# Nanobody mutations against YaaA

The starting design is a nanobody modelled against the peroxide stress protein YaaA of Acinetobacter baumannii, with CDR3 lying across the target's strands and other residues meeting an adjoining loop.

Target: YSSNMYGDEIYLCNKADEYYKSVNEKKIKAEIVKPVFLDQKNGKYKVISFYAKKARGLMARFIIENQLNKAEDIKAFNTEGYYFDADNSSAKELVFKRDEQ

Starting nanobody: QVQLVESGGGLVQAGGSLRLSCAASRSMSSIYRIGWYRQAPGKQRELVADIDDSRETYYADSVKGRFTIARDNAKNTAYLQMNSLKPEDTAVYYCNAMRRGDYYEFLWGQGTQVTVSS

Predicted starting complex, target first:
Amino acid sequence: YSSNMYGDEIYLCNKADEYYKSVNEKKIKAEIVKPVFLDQKNGKYKVISFYAKKARGLMARFIIENQLNKAEDIKAFNTEGYYFDADNSSAKELVFKRDEQ
Amino acid sequence: QVQLVESGGGLVQAGGSLRLSCAASRSMSSIYRIGWYRQAPGKQRELVADIDDSRETYYADSVKGRFTIARDNAKNTAYLQMNSLKPEDTAVYYCNAMRRGDYYEFLWGQGTQVTVSS
């Protein structure tokens, strides 16, 4: 797979560009984005380490199972009640929120 | 409790300039990212520019080379210098900020109208 999650960052790579273009001495570029997973507690959003670690694993599976290679596709992640917050995300930092049950 | 205050909007002729300011109310301790969004009638809100606490910037393609964002960390403010304004820049401009602390806090202003006449 050309795209995957390494630590808390996502490396978005076209696998054709990575493997086939290296023979032509072209540099392979990866777009790096960081998903941030926020859980609501007492009406406020925070990183809760245990849930964020699980969410990163779910994101990694989402990327691999769907062979994702673009940041726009990452924004569709909605596993286990997380949703993308476009208004509070940047080009490099993708914010996902989960509300209290 | 904590609010963002925009200023600097108004009416300007095409080709003109405006400078928008966005300041957090008192007691802001840290702002990681602050930026500008705009929304024209009948359109979705779009990110125009932002700047983080390392002064790394982002600009939408439609404003690159014409708009410049800057930040004064001591005052927790951002400024948007808008040059070479076009009628398509007409919109309500909203300031947005993200604070980091024990909780993430997202702050929005009420908006300031920018109108560019031909």

All structures and binding outcomes here are computed, not measured. Numbering is sequential along each chain, not an antibody scheme.

The nanobody's Y104 rests against target V36, L38 and V47, while its R33, Y37 and N96 hydrogen-bond to target D87 and N88. Every mutation is in the nanobody, and each variant is built from and compared with the reference, the best design so far.

## R100->I

Problem: What does R100->I do in CDR3?

Solution: Computed binding goes up, making this the reference. R100 forms a salt bridge with target E93, whereas isoleucine has no lasting contact. The nanobody's F106 gains contact with target V95, and its N96 loses a hydrogen bond to target N88. These contacts leave the gain largely unexplained.

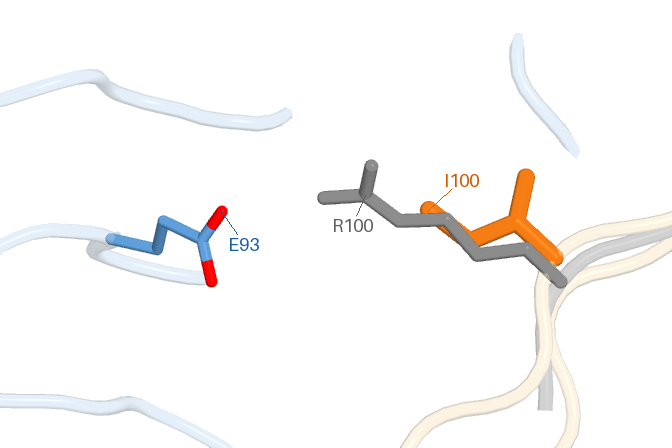
R100->I near target E93, with the old side chain gray, the new orange and target residues blue. The close-ups each come from a single predicted structure, whose polar contacts are dashed; the text goes by what most predictions agree on, which may be fewer bonds.

## Y32->R/D50->N/N96->K/Y103->R

Problem: How does Y32->R/D50->N/N96->K/Y103->R fare, spanning all three CDRs?

Solution: It scores far below the reference, without a reliable placement. Y32 had hydrogen-bonded to target E93, Y103 lay along target K44 to K46, and the other two made glancing contacts. Added positive charge near target lysines may hurt, but no mutation is isolated.

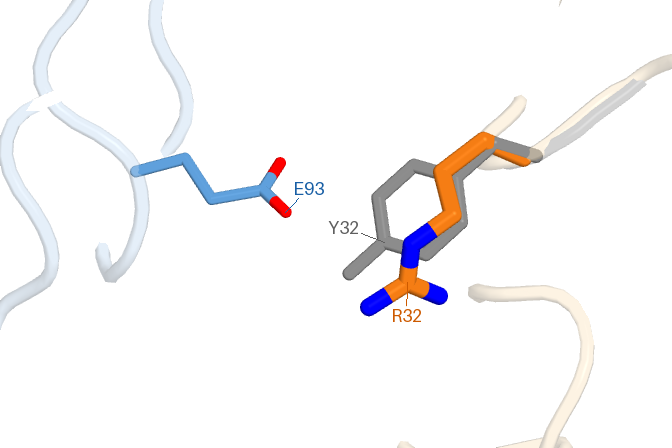
Y32->R near target E93, overlaid on the earlier pose.

## Y32->H

Problem: What follows from Y32->H in CDR1?

Solution: This better predicted binder becomes the reference. Like tyrosine, histidine leans against target E93 and hydrogen-bonds to it, and the nanobody's N96 regains its bond to target N88. The smaller ring may let the neighbouring residues settle.

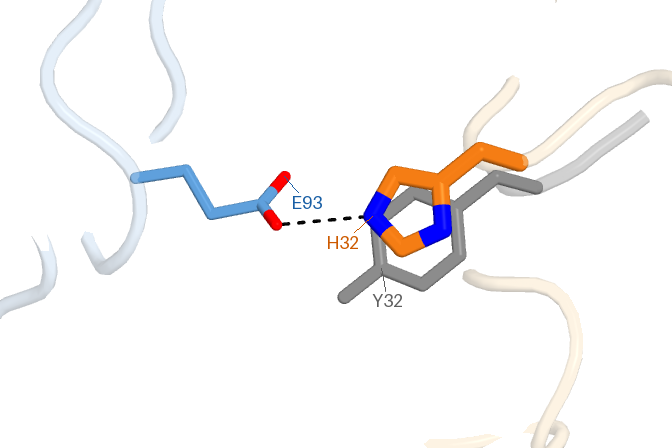
Y32->H beside target E93.

## S54->T

Problem: Does S54->T in CDR2 matter?

Solution: Computed binding holds about level, and the reference stays. Neither residue keeps contact with the target, so the extra methyl group probably has nothing to engage.

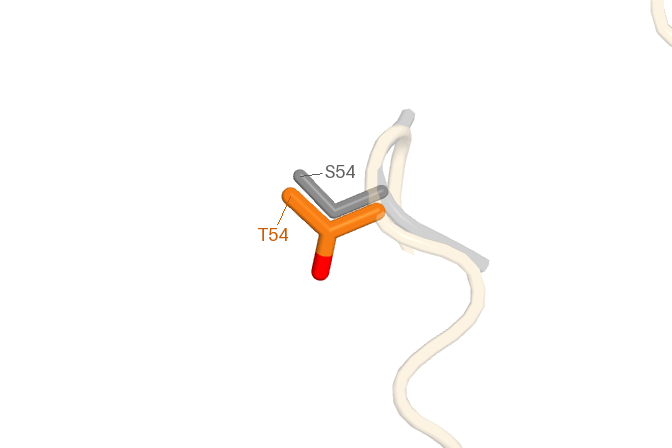
S54->T, with no target residue close enough to draw.

## Y58->R

Problem: How does Y58->R in CDR2 compare?

Solution: It is a far poorer predicted binder, with no dependable docking. Y58 had rested on target A91. Arginine may bring an unwelcome positive charge toward target K92.

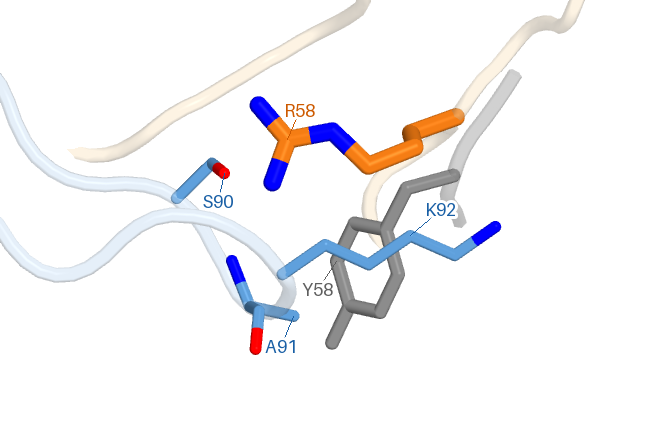
Y58->R near target S90, A91 and K92.

## N96->H

Problem: What is the effect of N96->H in CDR3?

Solution: The variant scores about even with the reference and is not kept. Histidine preserves asparagine's hydrogen bond to target N88, though the nanobody's W108 loses its own bond there. Either polar side chain seems to serve.

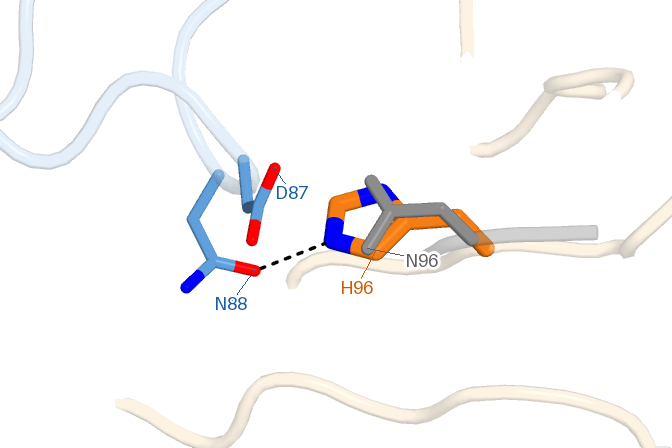
N96->H beside target D87 and N88.

## D50->P/Y58->D/M98->A/F106->Y

Problem: What comes of D50->P/Y58->D/M98->A/F106->Y in CDR2 and CDR3?

Solution: Computed binding drops sharply, and the pose is uncertain. F106 had nestled against target L38, N88 and K97, and Y58 against target A91, while D50 and M98 only grazed the surface. Proline might distort the nanobody's strand, or the hydroxyl at 106 might fit badly; the causes cannot be separated.

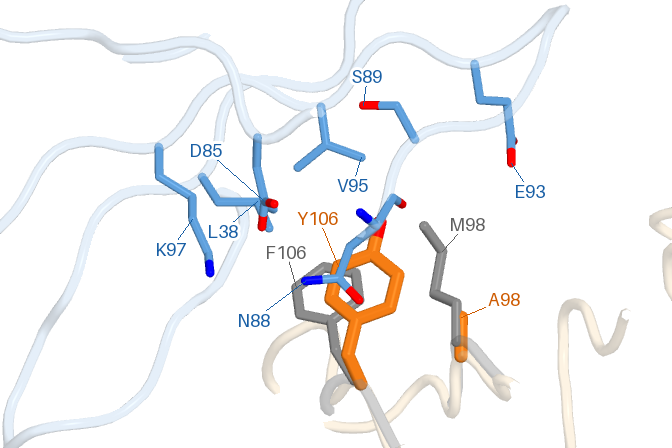
F106->Y and M98->A near target L38, N88 and V95, overlaid on the earlier pose.

## Y103->F

Problem: What does Y103->F in CDR3 change?

Solution: Computed binding is essentially unchanged, so the reference stands. Both rings lie against target K44 and K46, suggesting that the ring supplies the contact and the hydroxyl is dispensable.

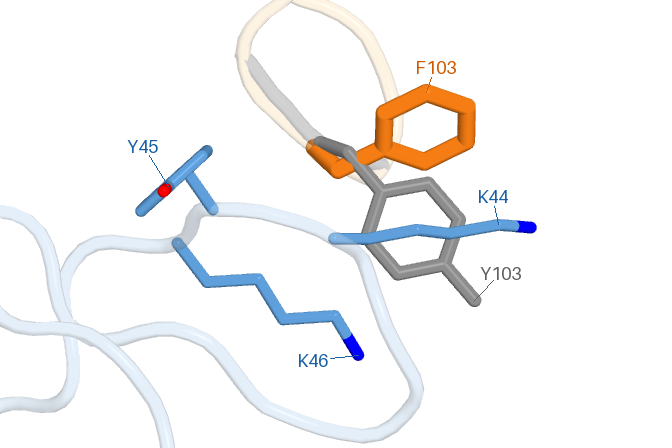
Y103->F beside target K44, Y45 and K46.

## E56->G/Y58->I/Y103->N/Y104->G

Problem: Where does E56->G/Y58->I/Y103->N/Y104->G, in CDR2 and CDR3, land?

Solution: It scores far below the reference and finds no convincing pose. It removes E56's salt bridge to target K92, Y58's ring at target A91, and both CDR3 rings covering the target's strands. The lost packing is a plausible cause, though no single mutation can be blamed.

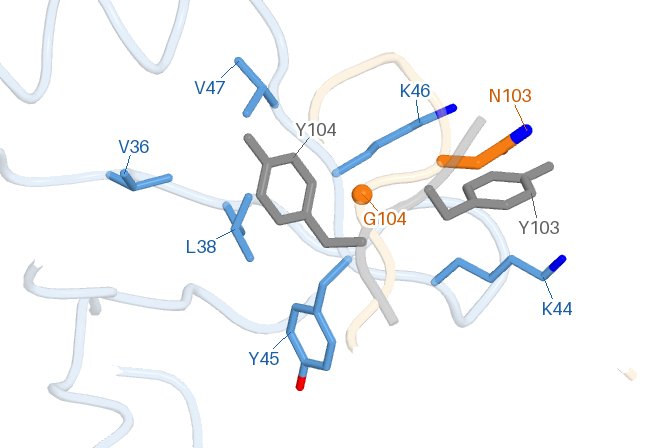
Y104->G and Y103->N near target V36, L38, K44 and K46.

## Y104->K

Problem: How does Y104->K in CDR3 perform?

Solution: Computed binding goes far down, leaving no trustworthy pose. Y104 had covered target V36, L38 and V47 and made a backbone-to-backbone hydrogen bond with target Y45. A flexible, charged lysine probably covers this hydrophobic patch poorly.

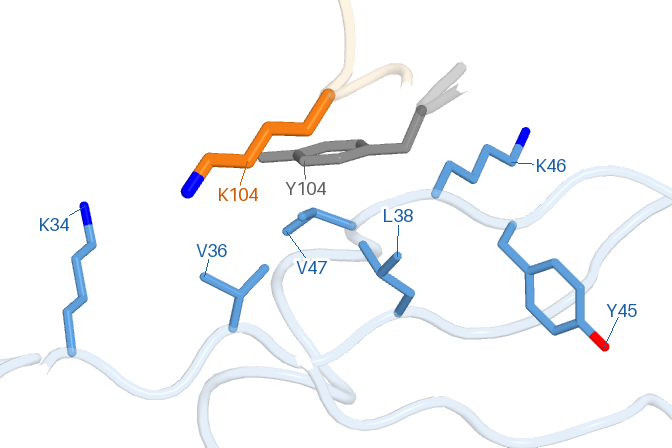
Y104->K near target K34, V36, L38 and V47.

## H32->Y/N96->H/M98->I/Y104->M

Problem: What happens with H32->Y/N96->H/M98->I/Y104->M in CDR1 and CDR3?

Solution: The variant is a much poorer predicted binder, and its placement is unresolved. It reverses the earlier gain beside target E93 and alters M98's light contacts, while N96->H was neutral alone. Methionine may lack the flat face Y104 offers the target's hydrophobic patch, but it is not tested singly.

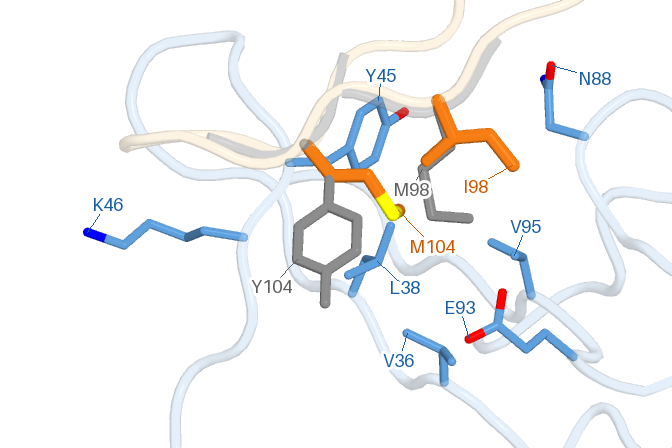
Y104->M and M98->I near target V36, L38 and V95, overlaid on the earlier pose.

## S54->D/R55->G/E56->D/I100->R

Problem: How does S54->D/R55->G/E56->D/I100->R, in CDR2 and CDR3, measure up?

Solution: It scores below the reference. Positions 54 and 55 stay clear of the target, and D56 keeps the salt bridge to target K92. The restored R100 sits near target K34; repulsion there would also fit the earlier gain from isoleucine, though the other mutations may contribute.

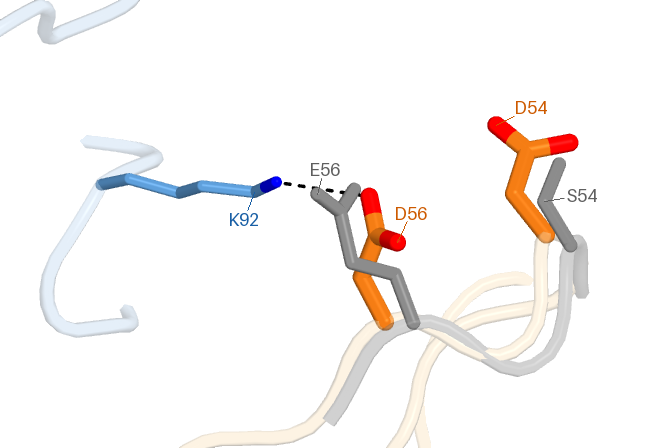
E56->D and S54->D, with target K92.

## Y104->N

Problem: What does Y104->N in CDR3 bring?

Solution: Computed binding falls steeply, with no settled pose. Asparagine is probably too small and polar to replace tyrosine over target V36, L38 and V47. Since it is uncharged, the shared problem with lysine is likely the missing ring.

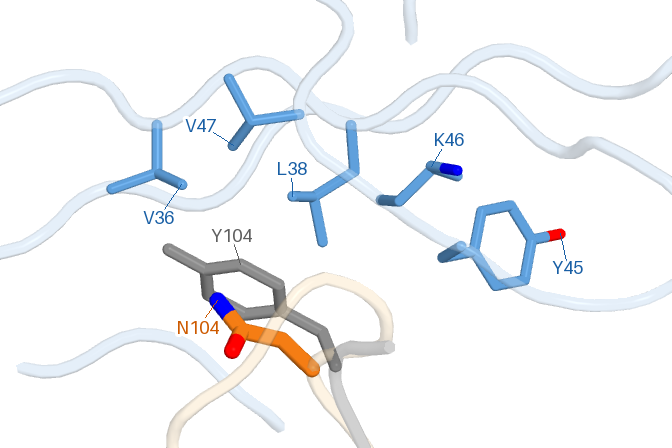
Y104->N near target V36, L38 and V47, overlaid on the earlier pose.

## D52->E/S54->T/Y58->G/N96->H

Problem: What results from D52->E/S54->T/Y58->G/N96->H in CDR2 and CDR3?

Solution: The variant scores above the reference and replaces it. The nanobody's framework R45 gains a salt bridge with target D87, H96 keeps the bond to target N88, and T54 stays out of contact. However, G58 gives up target A91, E52 approaches the like-charged target E93, and the nanobody loses H32's packing and W108's hydrogen bond.

The new bridge may outweigh these costs, but no mutation earns individual credit. Glycine's tolerance here suggests that Y58->R suffered from adding arginine more than from losing tyrosine.

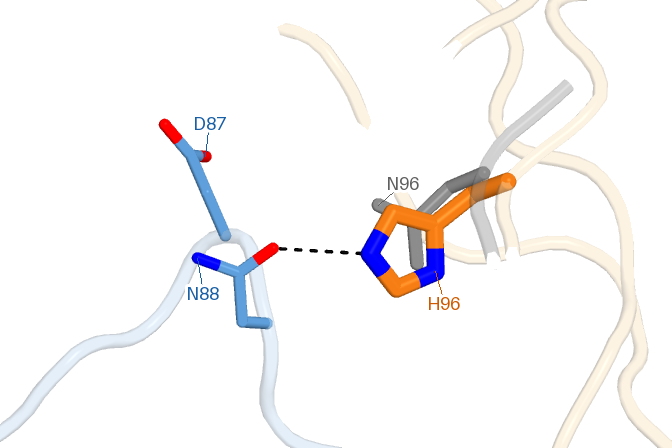
N96->H beside target D87 and N88.

## R33->N/D50->E/D102->W/Y103->Q

Problem: How does R33->N/D50->E/D102->W/Y103->Q play out across the CDRs?

Solution: It is a far poorer predicted binder, lacking a credible pose. R33 had bonded to the target's N88 backbone, touched S90 and formed a salt bridge with E93, which short, neutral asparagine is unlikely to reproduce. Y103 also loses its ring at target K44, and the lightly engaged D50 and D102 grow, so the cause remains open.

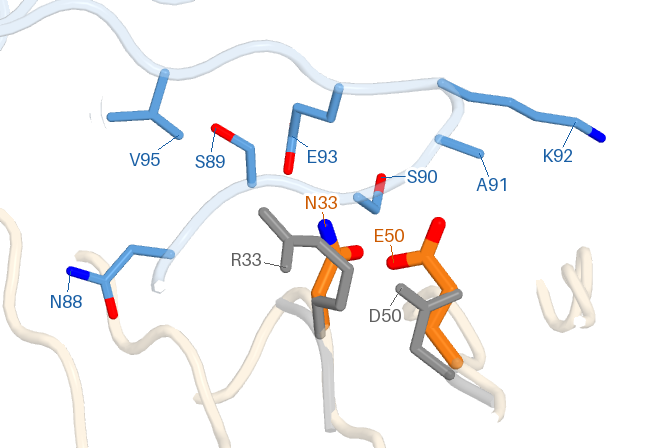
R33->N and D50->E near target N88, S90 and E93, overlaid on the earlier pose.

## F106->P

Problem: What is the outcome of F106->P in CDR3?

Solution: Computed binding goes down heavily, and the docking becomes unreliable. F106 had pressed against target L38 and N88. Proline removes that aromatic surface and may also bend the loop.

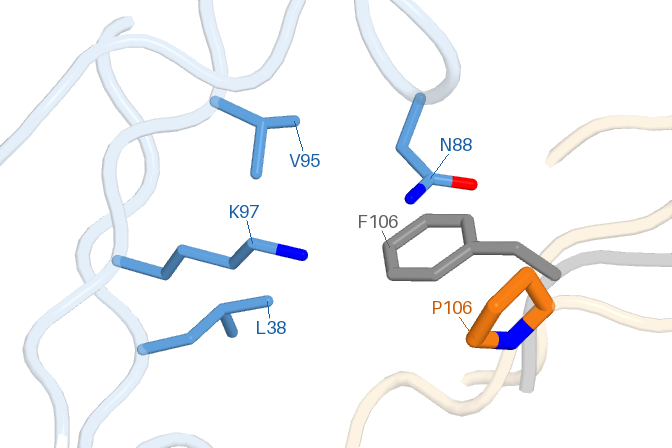
F106->P near target L38, N88, V95 and K97.

## What the target wants

The best design carries Y32->H/D52->E/S54->T/Y58->G/N96->H/R100->I. It is a far better predicted binder than the start, with a moderately confident modelled interface.

Final nanobody: QVQLVESGGGLVQAGGSLRLSCAASRSMSSIHRIGWYRQAPGKQRELVADIEDTRETGYADSVKGRFTIARDNAKNTAYLQMNSLKPEDTAVYYCHAMRIGDYYEFLWGQGTQVTVSS

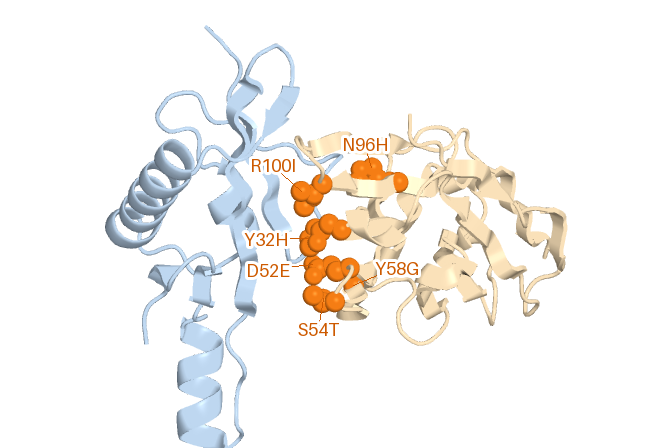
The final complex, with the target pale blue, the nanobody pale orange and mutated side chains as orange spheres.

The predictions favor aromatic CDR3 side chains over the target's strands: Y104 on target V36, L38 and V47, F106 on target L38 and N88, and tyrosine or phenylalanine at 103 against target K44.

Along the target's loop, they favor polar and positive partners. The nanobody's H32 and R33 engage target E93, asparagine or histidine at 96 bonds to target N88, and framework Y37, R45 and W108 meet target D87. Position 54 accepts serine or threonine, and 58 can be glycine in the final combination.

The predictions argue against lysine or asparagine at 104, proline at 106, and arginine at 58 or 100, where target lysines lie nearby.